Nanobody binder for a Cupriavidus helix-turn-helix protein

The target is a helix-turn-helix domain-containing protein from Cupriavidus sp. amp6, and the sequence used here may be one domain of it.

Target sequence: MKCTIELNDVEKRTLQELALGHPYEDFRARGQGMVLLDAGQRVHEIATQLDVSKKTVYNWMNAWREKGLCGLLNGHKGGRPRSLSEDM

Starting nanobody: QVQLVESGGGLVQAGGSLRLSCAASESLSSLSKVGWFRQAPGPEREFVATIYIDTGGTYYRNSVKGRFTISRDNAKNTVYLQMNNMKPEDTAVYYCAAVLRGYSSSGRSPRYWGQGTQVTVSS

Computed backbone of the complex, before any changes:
Amino acid sequence: MKCTIELNDVEKRTLQELALGHPYEDFRARGQGMVLLDAGQRVHEIATQLDVSKKTVYNWMNAWREKGLCGLLNGHKGGRPRSLSEDM
Amino acid sequence: QVQLVESGGGLVQAGGSLRLSCAASESLSSLSKVGWFRQAPGPEREFVATIYIDTGGTYYRNSVKGRFTISRDNAKNTVYLQMNNMKPEDTAVYYCAAVLRGYSSSGRSPRYWGQGTQVTVSS
């Protein structure tokens, strides 16, 4: 299977907005990763850039291919959204 | 069909600058994205930078961030790659690639490539 993602215009805009504005940091990272994949960046370099494992990036790709946005947002429950100040 | 013609390659000393041009045979507004890729001898083609035409968003491989800038001139149907503070590892054939805008929700529009322009950075 090729390690590439192609986004149509609507998907691209949605994921760019997710990357910038979602209250949860991990969803922002997922959006950014997907746009970088569409832009042509390789999984290894995305993992380094976003400080995640290659496995994590592959999981995002598989979730997107399987269920689209719903797949990408799956698995984040009960977590606290990032506030305007980081909450520890 | 979209034809892409790269120009602006050449020999430059380390630390120097070079600007590549990618002239498209159609209006840039008919394109979804335009990107620069490069290939050194032996390795596969690697991503350098992409500009998304509708949003103006730009994305870069990490190793060129802060040194390279992708931009466009809609009037000339041309996308540029300004390469500053160049290093010997930037030596490669640079290719322009473009994807047509899709009117359906499919992200499967054809991808078109230029023929490439050689960039050589000497130390």

Structures and binding effects on this page are all computed, not measured: each call on binding rests on how a structure prediction model rates the interface.

The first round makes one mutation, Ser32 to Glu, in CDR1 of the binder (residues are numbered straight along each chain, not by an antibody scheme). In the starting design, which serves as the first baseline, the Ser32 side chain hydrogen-bonds to Asp9 and Lys12, two charged residues on a target helix. Glu is longer than Ser and brings a negative charge.

The Ser32 to Glu variant should bind the target far less tightly than the baseline. The model no longer settles on a trustworthy placement of the binder, so there are no new contacts to read. A likely reason is that the bulkier side chain fits poorly here, with its charge close to Asp9 adding to the problem. Ser32 stays.

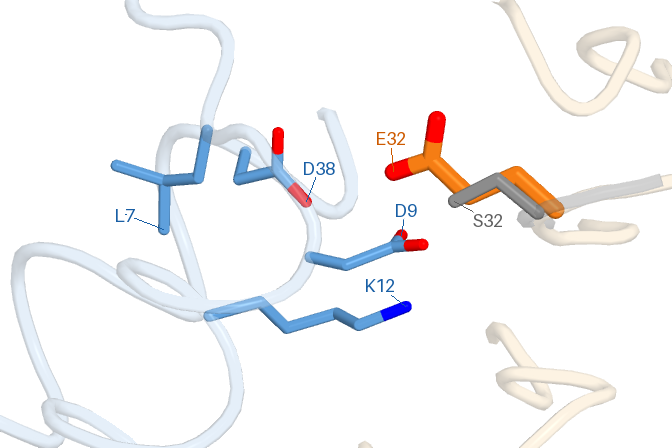
Close-up of Ser32 to Glu with target residues Leu7, Asp9, Lys12 and Asp38; the old side chain is gray, the new one orange and the target's residues blue. Throughout, dashed lines are the polar contacts of just the one model drawn; the discussion ignores those that don't recur across predictions.

The next round combines two mutations, Lys33 to Asn in CDR1 and Gly57 to Leu in CDR2. Lys33 forms a salt bridge with the target's Asp38 and also hydrogen-bonds to that residue's backbone. Gly57 has no side chain to offer and makes no steady contact with the target. One change therefore gives up a charged partner, while the other adds a greasy side chain.

The binder is changed by Lys33 to Asn and Gly57 to Leu. What follows for binding is, by prediction, a large enhancement. Asn33 now only grazes Lys12 and Asp38, but Leu57 packs against Gln16 and Leu20, and the backbone of Gly102 gains a hydrogen bond to Asp9. In exchange, Thr50 loses its hydrogen bond to the backbone of Ala39, and Tyr52 no longer packs on Asp38 or Ala39. The nonpolar contact between Leu57 and Leu20 may well help, but the two mutations arrive together and the gain can't be assigned to either. Both are carried forward, and this design becomes the new baseline.

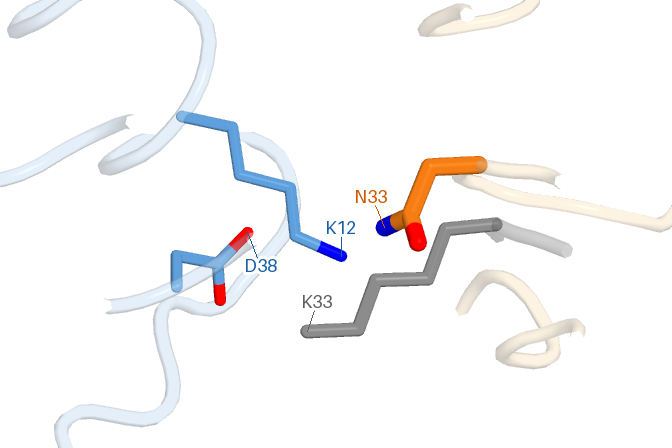
Close-up of Lys33 to Asn with target residues Lys12 and Asp38.

Position 32 comes up again, this time as Ser32 to Asn. In the new baseline Ser32 hydrogen-bonds to Lys12 only. Asn is also polar and uncharged, but larger.

Introducing Ser32 to Asn will, according to the prediction, lower binding to the target by a wide margin. Asn32 lies near Asp9, Lys12 and Asp38 without a firm contact to any of them. Elsewhere, Phe47 stops packing on Gly40, and the Gly102 backbone loses its hydrogen bond to Asp9. Asn keeps the polarity but not the small size, so a tight fit around Ser32 is a reasonable inference, and it would also suit the Glu result. The baseline is unchanged.

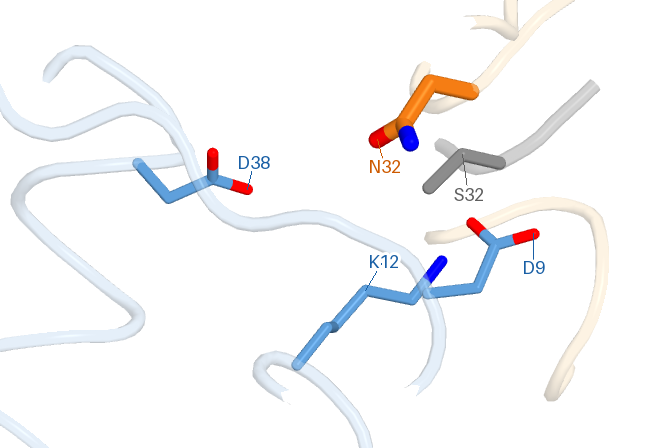
Close-up of Ser32 to Asn with target residues Asp9, Lys12 and Asp38.

This round makes two mutations in CDR2, Thr55 to Pro and Leu57 to Ala. The Thr55 side chain hydrogen-bonds to Gln16 on the target, and Leu57 packs on Gln16 and Leu20. Pro can't replace the hydroxyl of Thr, and Ala is a much smaller nonpolar residue than Leu.

Basically, Thr55 to Pro with Leu57 to Ala pushes predicted binding downward. Pro55 packs on Arg13 instead of bonding to Gln16, and Ala57 has only a weak touch on Gln16. The variant loses both a polar contact and nonpolar surface, which probably explains the drop, though the pair doesn't show how much each loss matters. Neither mutation is kept.

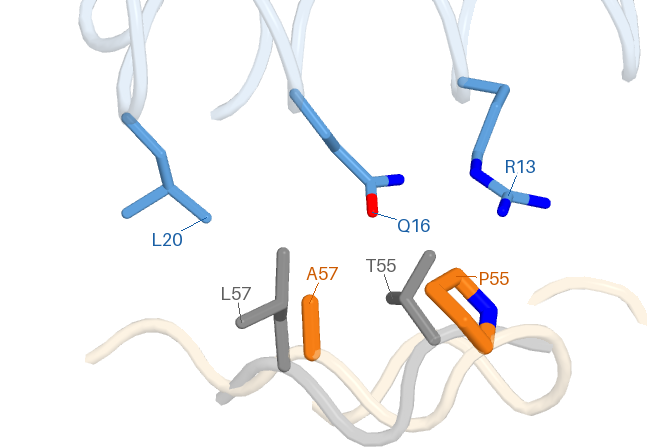
Close-up of Thr55 to Pro and Leu57 to Ala with target residues Arg13, Gln16 and Leu20.

Next come Asp54 to Gly in CDR2 and Arg108 to Phe in CDR3. In the baseline Asp54 makes only slight contact with Arg13 of the target, while Arg108 packs on Glu6. The first mutation removes a negative charge near a positive residue, and the second swaps a positive side chain beside a negative one for an aromatic ring.

Predicted affinity class for Asp54 to Gly with Arg108 to Phe: badly compromised. Gly54 makes no steady contact, and Phe108 still packs on Glu6. Both mutations remove a charge that sits near its opposite on the target, which may be the cause, but the listed contacts change too little to explain so large a drop, and the two effects can't be separated. The baseline keeps Asp54 and Arg108.

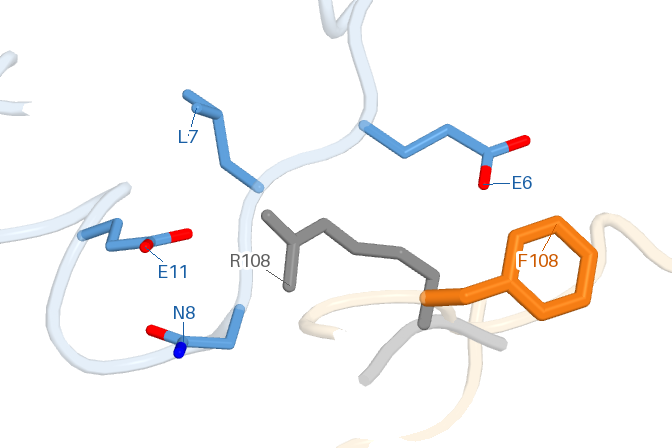
Close-up of Arg108 to Phe with target residues Glu6, Leu7, Asn8 and Glu11.

Ser106 to Ala is a small change in CDR3 that removes a hydroxyl. Ser106 has no steady contact with the target in the baseline.

The Ser106 to Ala variant should bind the target about as well as the baseline. Ala106 has no steady contact either. With nothing gained or lost at the interface, a flat result is what one would expect. The mutation isn't carried forward.

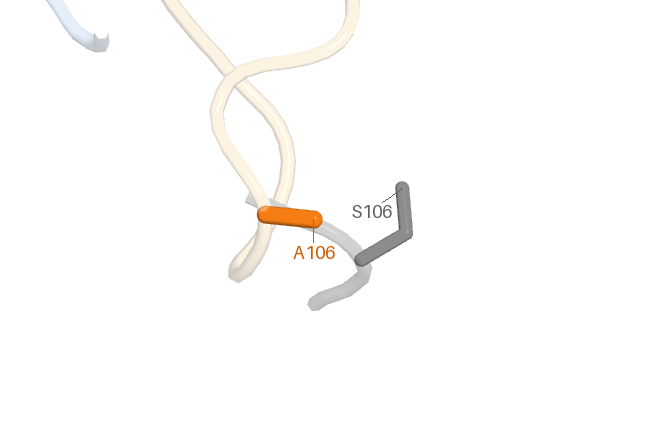
Close-up of Ser106 to Ala, where no target residue is close enough to be drawn.

The neighbouring CDR3 residue is changed in Gly107 to Thr. Gly107 comes just within reach of the target's Asn8, and Thr would add a small, branched, polar side chain there.

The binder is changed by Gly107 to Thr. What follows for binding is, by prediction, no net effect worth noting. Thr107 makes no steady contact with the target. The original touch was so slight that losing it probably costs little. The baseline keeps Gly107.

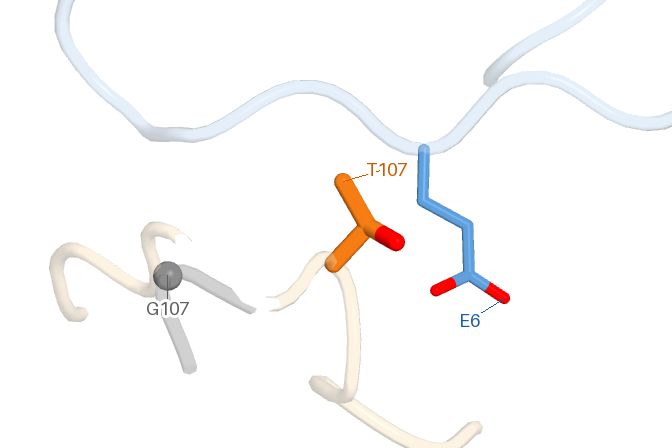
Close-up of Gly107 to Thr, with the old binder laid onto the new pose and target residue Glu6 drawn.

Tyr59 to Asp is a single mutation at the end of CDR2. The Tyr59 ring packs on Gln32, Val35 and Leu36 of the target, a largely nonpolar patch. Asp replaces that ring with a short, negatively charged side chain.

Introducing Tyr59 to Asp will, according to the prediction, lower binding to the target drastically. The modelled complex is too uncertain for contacts to be assigned to Asp59. The likely reason is that a charged group is a poor substitute for an aromatic ring against Val35 and Leu36. Tyr59 stays in the baseline.

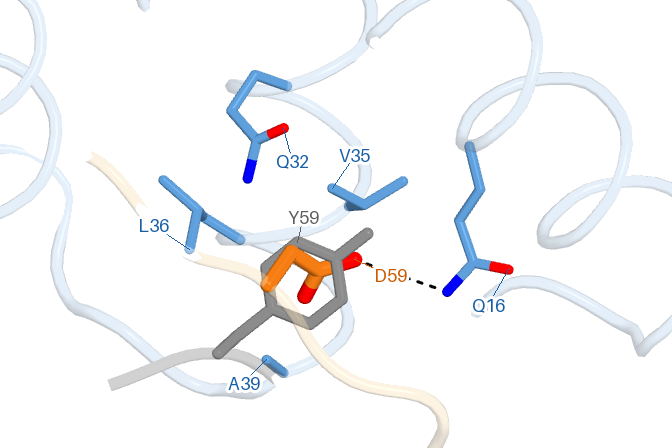
Close-up of Tyr59 to Asp with target residues Gln16, Gln32, Val35, Leu36 and Ala39.

Arg101 to Glu reverses a charge in CDR3. Arg101 sits near the target's Asp9, with only slight contact in the baseline. Lys12 is also nearby, so a negative side chain could find either a repulsive or an attractive neighbour.

Basically, Arg101 to Glu pushes predicted binding downward. Glu101 does both: it forms a salt bridge with Lys12, yet it also packs against Asp9, which carries the same charge. Tyr103 starts packing on Glu6, and the Arg108 backbone gains a hydrogen bond to Glu6. The backbones of Arg45 and Gly102 lose theirs, to Arg42 and Asp9 respectively. Repulsion from Asp9 plausibly outweighs the new salt bridge. Arg101 is retained.

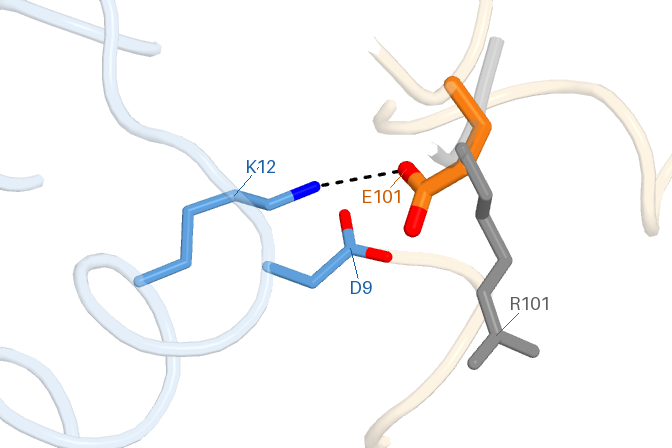
Close-up of Arg101 to Glu with target residues Asp9 and Lys12.

Tyr52 to Phe, in CDR2, takes away one hydroxyl and leaves the ring. Tyr52 packs on Lys12, Gln16 and Val35. Its side chain also hydrogen-bonds to Asp38 and to the backbone of Val35 and Ala39.

Predicted affinity class for Tyr52 to Phe: compromised. Phe52 packs on the same three residues, but all the hydrogen bonds are gone. Since the packing survives, the loss of the polar group is the probable cause. Tyr52 stays.

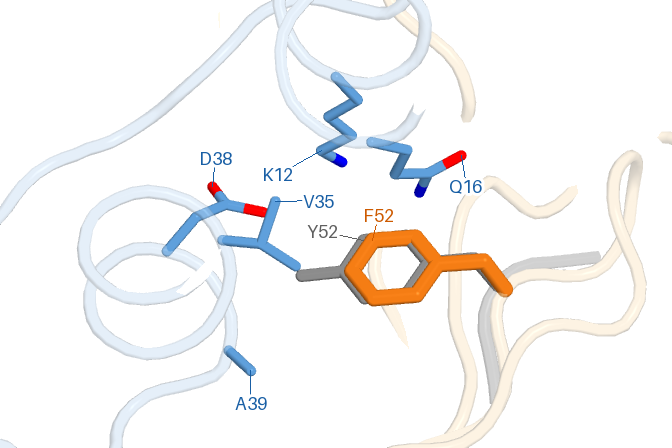
Close-up of Tyr52 to Phe with target residues Lys12, Gln16, Val35, Asp38 and Ala39.

Asp54 is now changed by itself, to Phe. As before, the baseline Asp54 has a light contact with Arg13. Phe is large and nonpolar where Asp is small and negatively charged.

The Asp54 to Phe variant should bind the target far less tightly than the baseline. No reliable arrangement of the complex emerges, so the fate of Phe54 at the interface is unknown. Losing a negative charge next to Arg13 is one possible reason, and the extra bulk may add to it. The mutation is dropped.

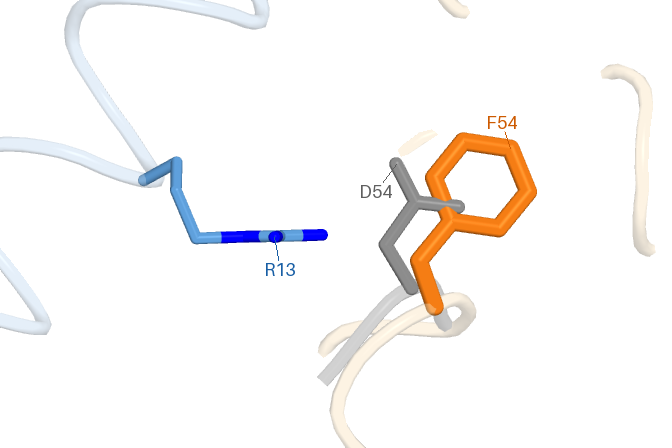
Close-up of Asp54 to Phe, with the variant laid onto the earlier design's pose and target residue Arg13 drawn.

Two tyrosines go in together in this round, Leu57 to Tyr in CDR2 and Gly107 to Tyr in CDR3. Leu57 packs on Gln16 and Leu20, while Gly107 makes slight contact with Asn8. Both mutations add an aromatic ring and a hydroxyl, and at position 107 the increase in size is considerable.

The binder is changed by Leu57 to Tyr and Gly107 to Tyr. What follows for binding is, by prediction, a severe impairment. The model can't place this variant with any certainty, so neither tyrosine has contacts to report. Added bulk at one or both sites could be to blame, but the pair leaves that open. Leu57 and Gly107 remain.

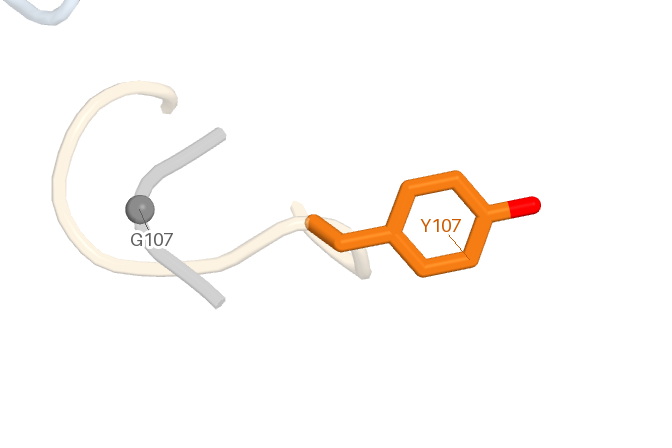
Close-up of Gly107 to Tyr, with the variant laid onto the earlier design's pose and no target residue close enough to be drawn.

Asp54 to Asn is a finer test of the same CDR2 position. Asn is nearly the same size as Asp and still polar, but it has no charge to set against Arg13.

Introducing Asp54 to Asn will, according to the prediction, lower binding to the target by a large amount. Once more the pose is too doubtful to yield contacts. Because size hardly changes, the missing negative charge is the likeliest reason, although the light contact with Arg13 gives little direct evidence for so large an effect. Asp54 stays.

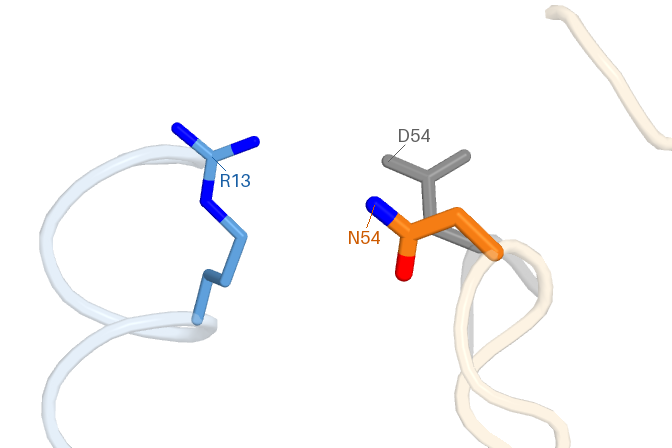
Close-up of Asp54 to Asn with target residue Arg13.

Thr55 to Tyr trades a small CDR2 side chain for a large aromatic one that still has a hydroxyl. Thr55 hydrogen-bonds to Gln16 in the baseline.

Basically, Thr55 to Tyr pushes predicted binding downward. Tyr55 does find partners, packing on and hydrogen-bonding to both Arg13 and Glu17, but the bond to Gln16 is lost. On contacts alone this looks like a fair trade, so they don't explain the drop. Thr55 is kept.

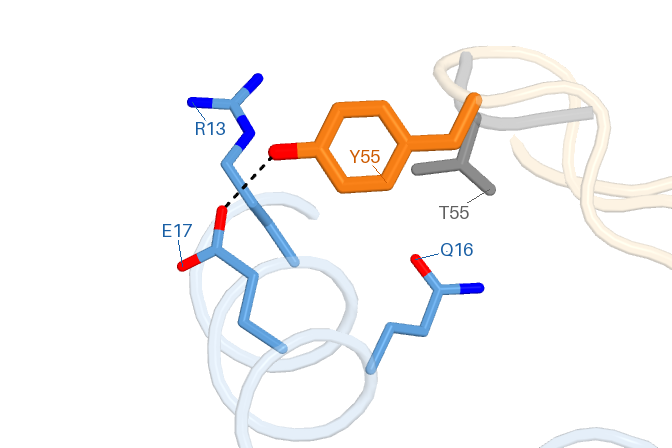
Close-up of Thr55 to Tyr with target residues Arg13, Gln16 and Glu17.

Another CDR2 pair follows, Tyr52 to Leu and Leu57 to Tyr. It moves the aromatic residue from one position to the other. Tyr52 supplies packing on Lys12, Gln16 and Val35 plus its hydrogen bonds to Asp38 and the backbone of Val35 and Ala39. Leu57 covers Gln16 and Leu20.

Predicted affinity class for Tyr52 to Leu with Leu57 to Tyr: heavily compromised. The predicted complex is too unsure to show what either new side chain touches. Leu52 can't make the hydrogen bonds of Tyr52, which probably contributes, but the share due to Tyr57 is unknown. The baseline stands.

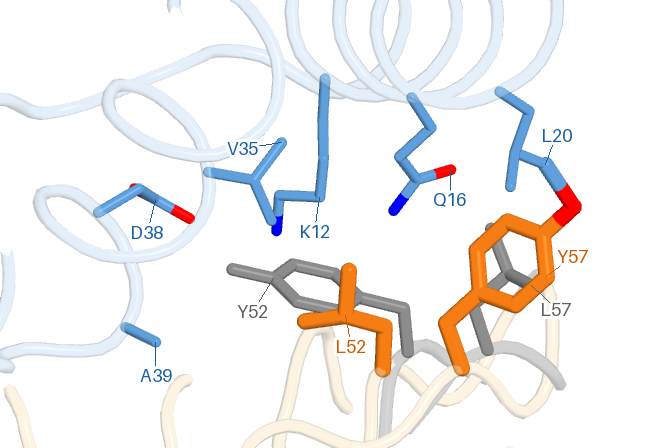
Close-up of Tyr52 to Leu and Leu57 to Tyr with target residues Lys12, Gln16, Leu20, Val35, Asp38 and Ala39.

Asp54 to Gly returns here, now paired with Thr55 to Ser. Asp54 has its slight contact with Arg13, and Thr55 its hydrogen bond to Gln16. Ser keeps the hydroxyl of Thr but lacks the methyl group.

The Asp54 to Gly and Thr55 to Ser variant should bind the target far less tightly than the baseline. The placement is again not dependable, and no contacts can be assigned. Removing the charge at position 54 is a plausible cause, but the pair doesn't isolate it from the change at 55. Both original residues stay.

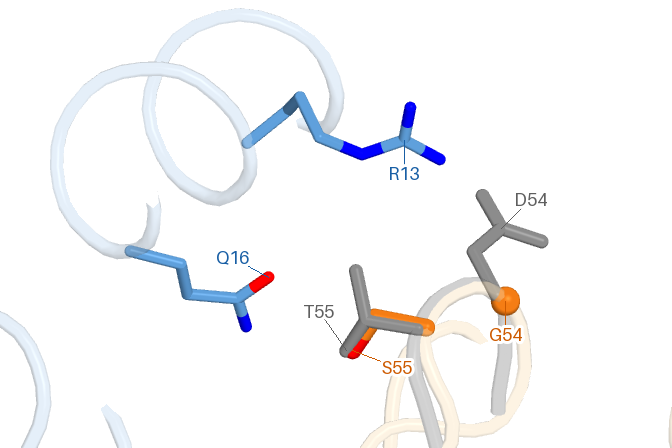
Close-up of Asp54 to Gly and Thr55 to Ser, with the variant laid onto the earlier design's pose and target residues Arg13 and Gln16 drawn.

Asp54 to Leu puts a nonpolar side chain of medium size at position 54. It gives up the negative charge that Asp54 holds near Arg13.

The binder is changed by Asp54 to Leu. What follows for binding is, by prediction, a marked impairment. There is no credible pose from which to read Leu54's surroundings. A need for negative charge near Arg13 would account for this, as it would for Asn and Phe. Asp54 remains in the baseline.

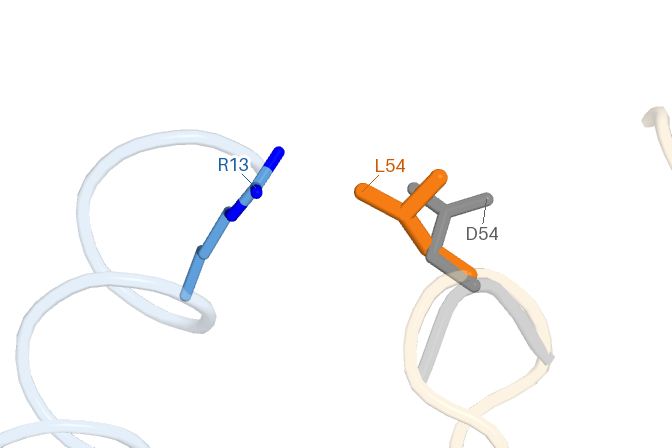
Close-up of Asp54 to Leu with target residue Arg13.

Tyr59 to Phe revisits the end of CDR2, removing the hydroxyl and keeping the ring. Tyr59 packs on Gln32, Val35 and Leu36 in the baseline, with no hydrogen bond to the target from its side chain.

Introducing Tyr59 to Phe will, according to the prediction, raise binding to the target. Phe59 packs on Gln16, Ala19, Leu20 and Val35. Around it, Phe47 swaps Gly40 for Leu36, the Asn62 backbone hydrogen-bonds to Gln49, and the Arg111 side chain hydrogen-bonds to the backbone of Ala39. Tyr52 gives up its packing on Lys12. A fully nonpolar ring probably suits the Ala19, Leu20 and Val35 surface better. The mutation is carried forward.

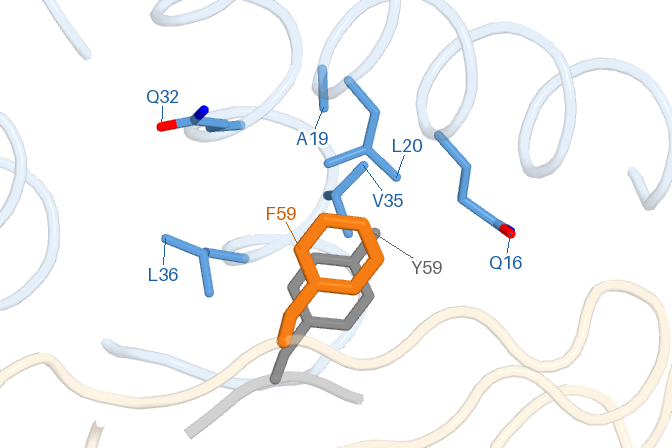
Close-up of Tyr59 to Phe with target residues Gln16, Ala19, Leu20, Gln32, Val35 and Leu36.

That variant is the best design overall. It carries Lys33 to Asn, Gly57 to Leu and Tyr59 to Phe, and is predicted to bind far better than the starting nanobody.

Final design: QVQLVESGGGLVQAGGSLRLSCAASESLSSLSNVGWFRQAPGPEREFVATIYIDTGLTFYRNSVKGRFTISRDNAKNTVYLQMNNMKPEDTAVYYCAAVLRGYSSSGRSPRYWGQGTQVTVSS

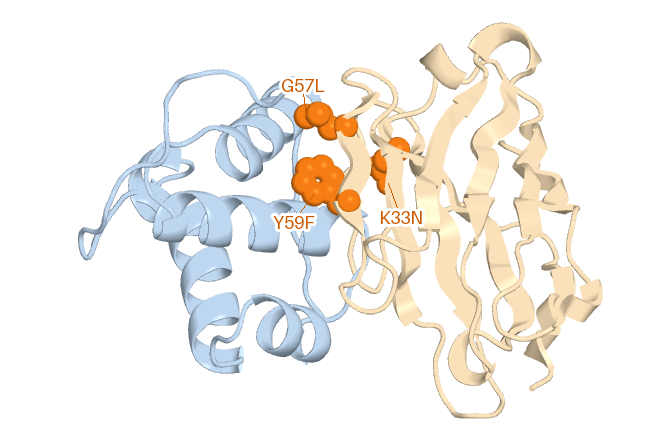
The whole final complex, with the target pale blue, the binder pale orange and the side chains that differ from the start shown as orange spheres.

The predictions favor a CDR2 that matches greasy with greasy and polar with polar. Position 59 wants an aromatic, nonpolar side chain against Ala19, Leu20 and Val35: Phe is predicted to beat Tyr, and Asp fails badly. Leu at 57 packs on Leu20 in the final model, though every change involving that position came with a partner, so its own value is unproven. Position 52 wants Tyr, whose ring packs while its hydroxyl reaches Asp38 and the Val35 backbone; losing the hydroxyl alone is predicted to cost binding.

Charge and size matter around these contacts. Asp54 is best left alone, since Asn, Phe and Leu each do far worse, most likely for want of a negative charge near Arg13. Thr55, bonded to Gln16, is also best kept, as Tyr is predicted to be worse; the evidence on Pro and Ser comes only from pairs. In CDR1, a small Ser at 32 beats both Glu and Asn beside Asp9 and Lys12. In CDR3, position 101 favors positive Arg facing Asp9 over negative Glu. Ser106 to Ala and Gly107 to Thr change little, so those sites offer some freedom, though Tyr at 107 has been tried only as part of a poor pair.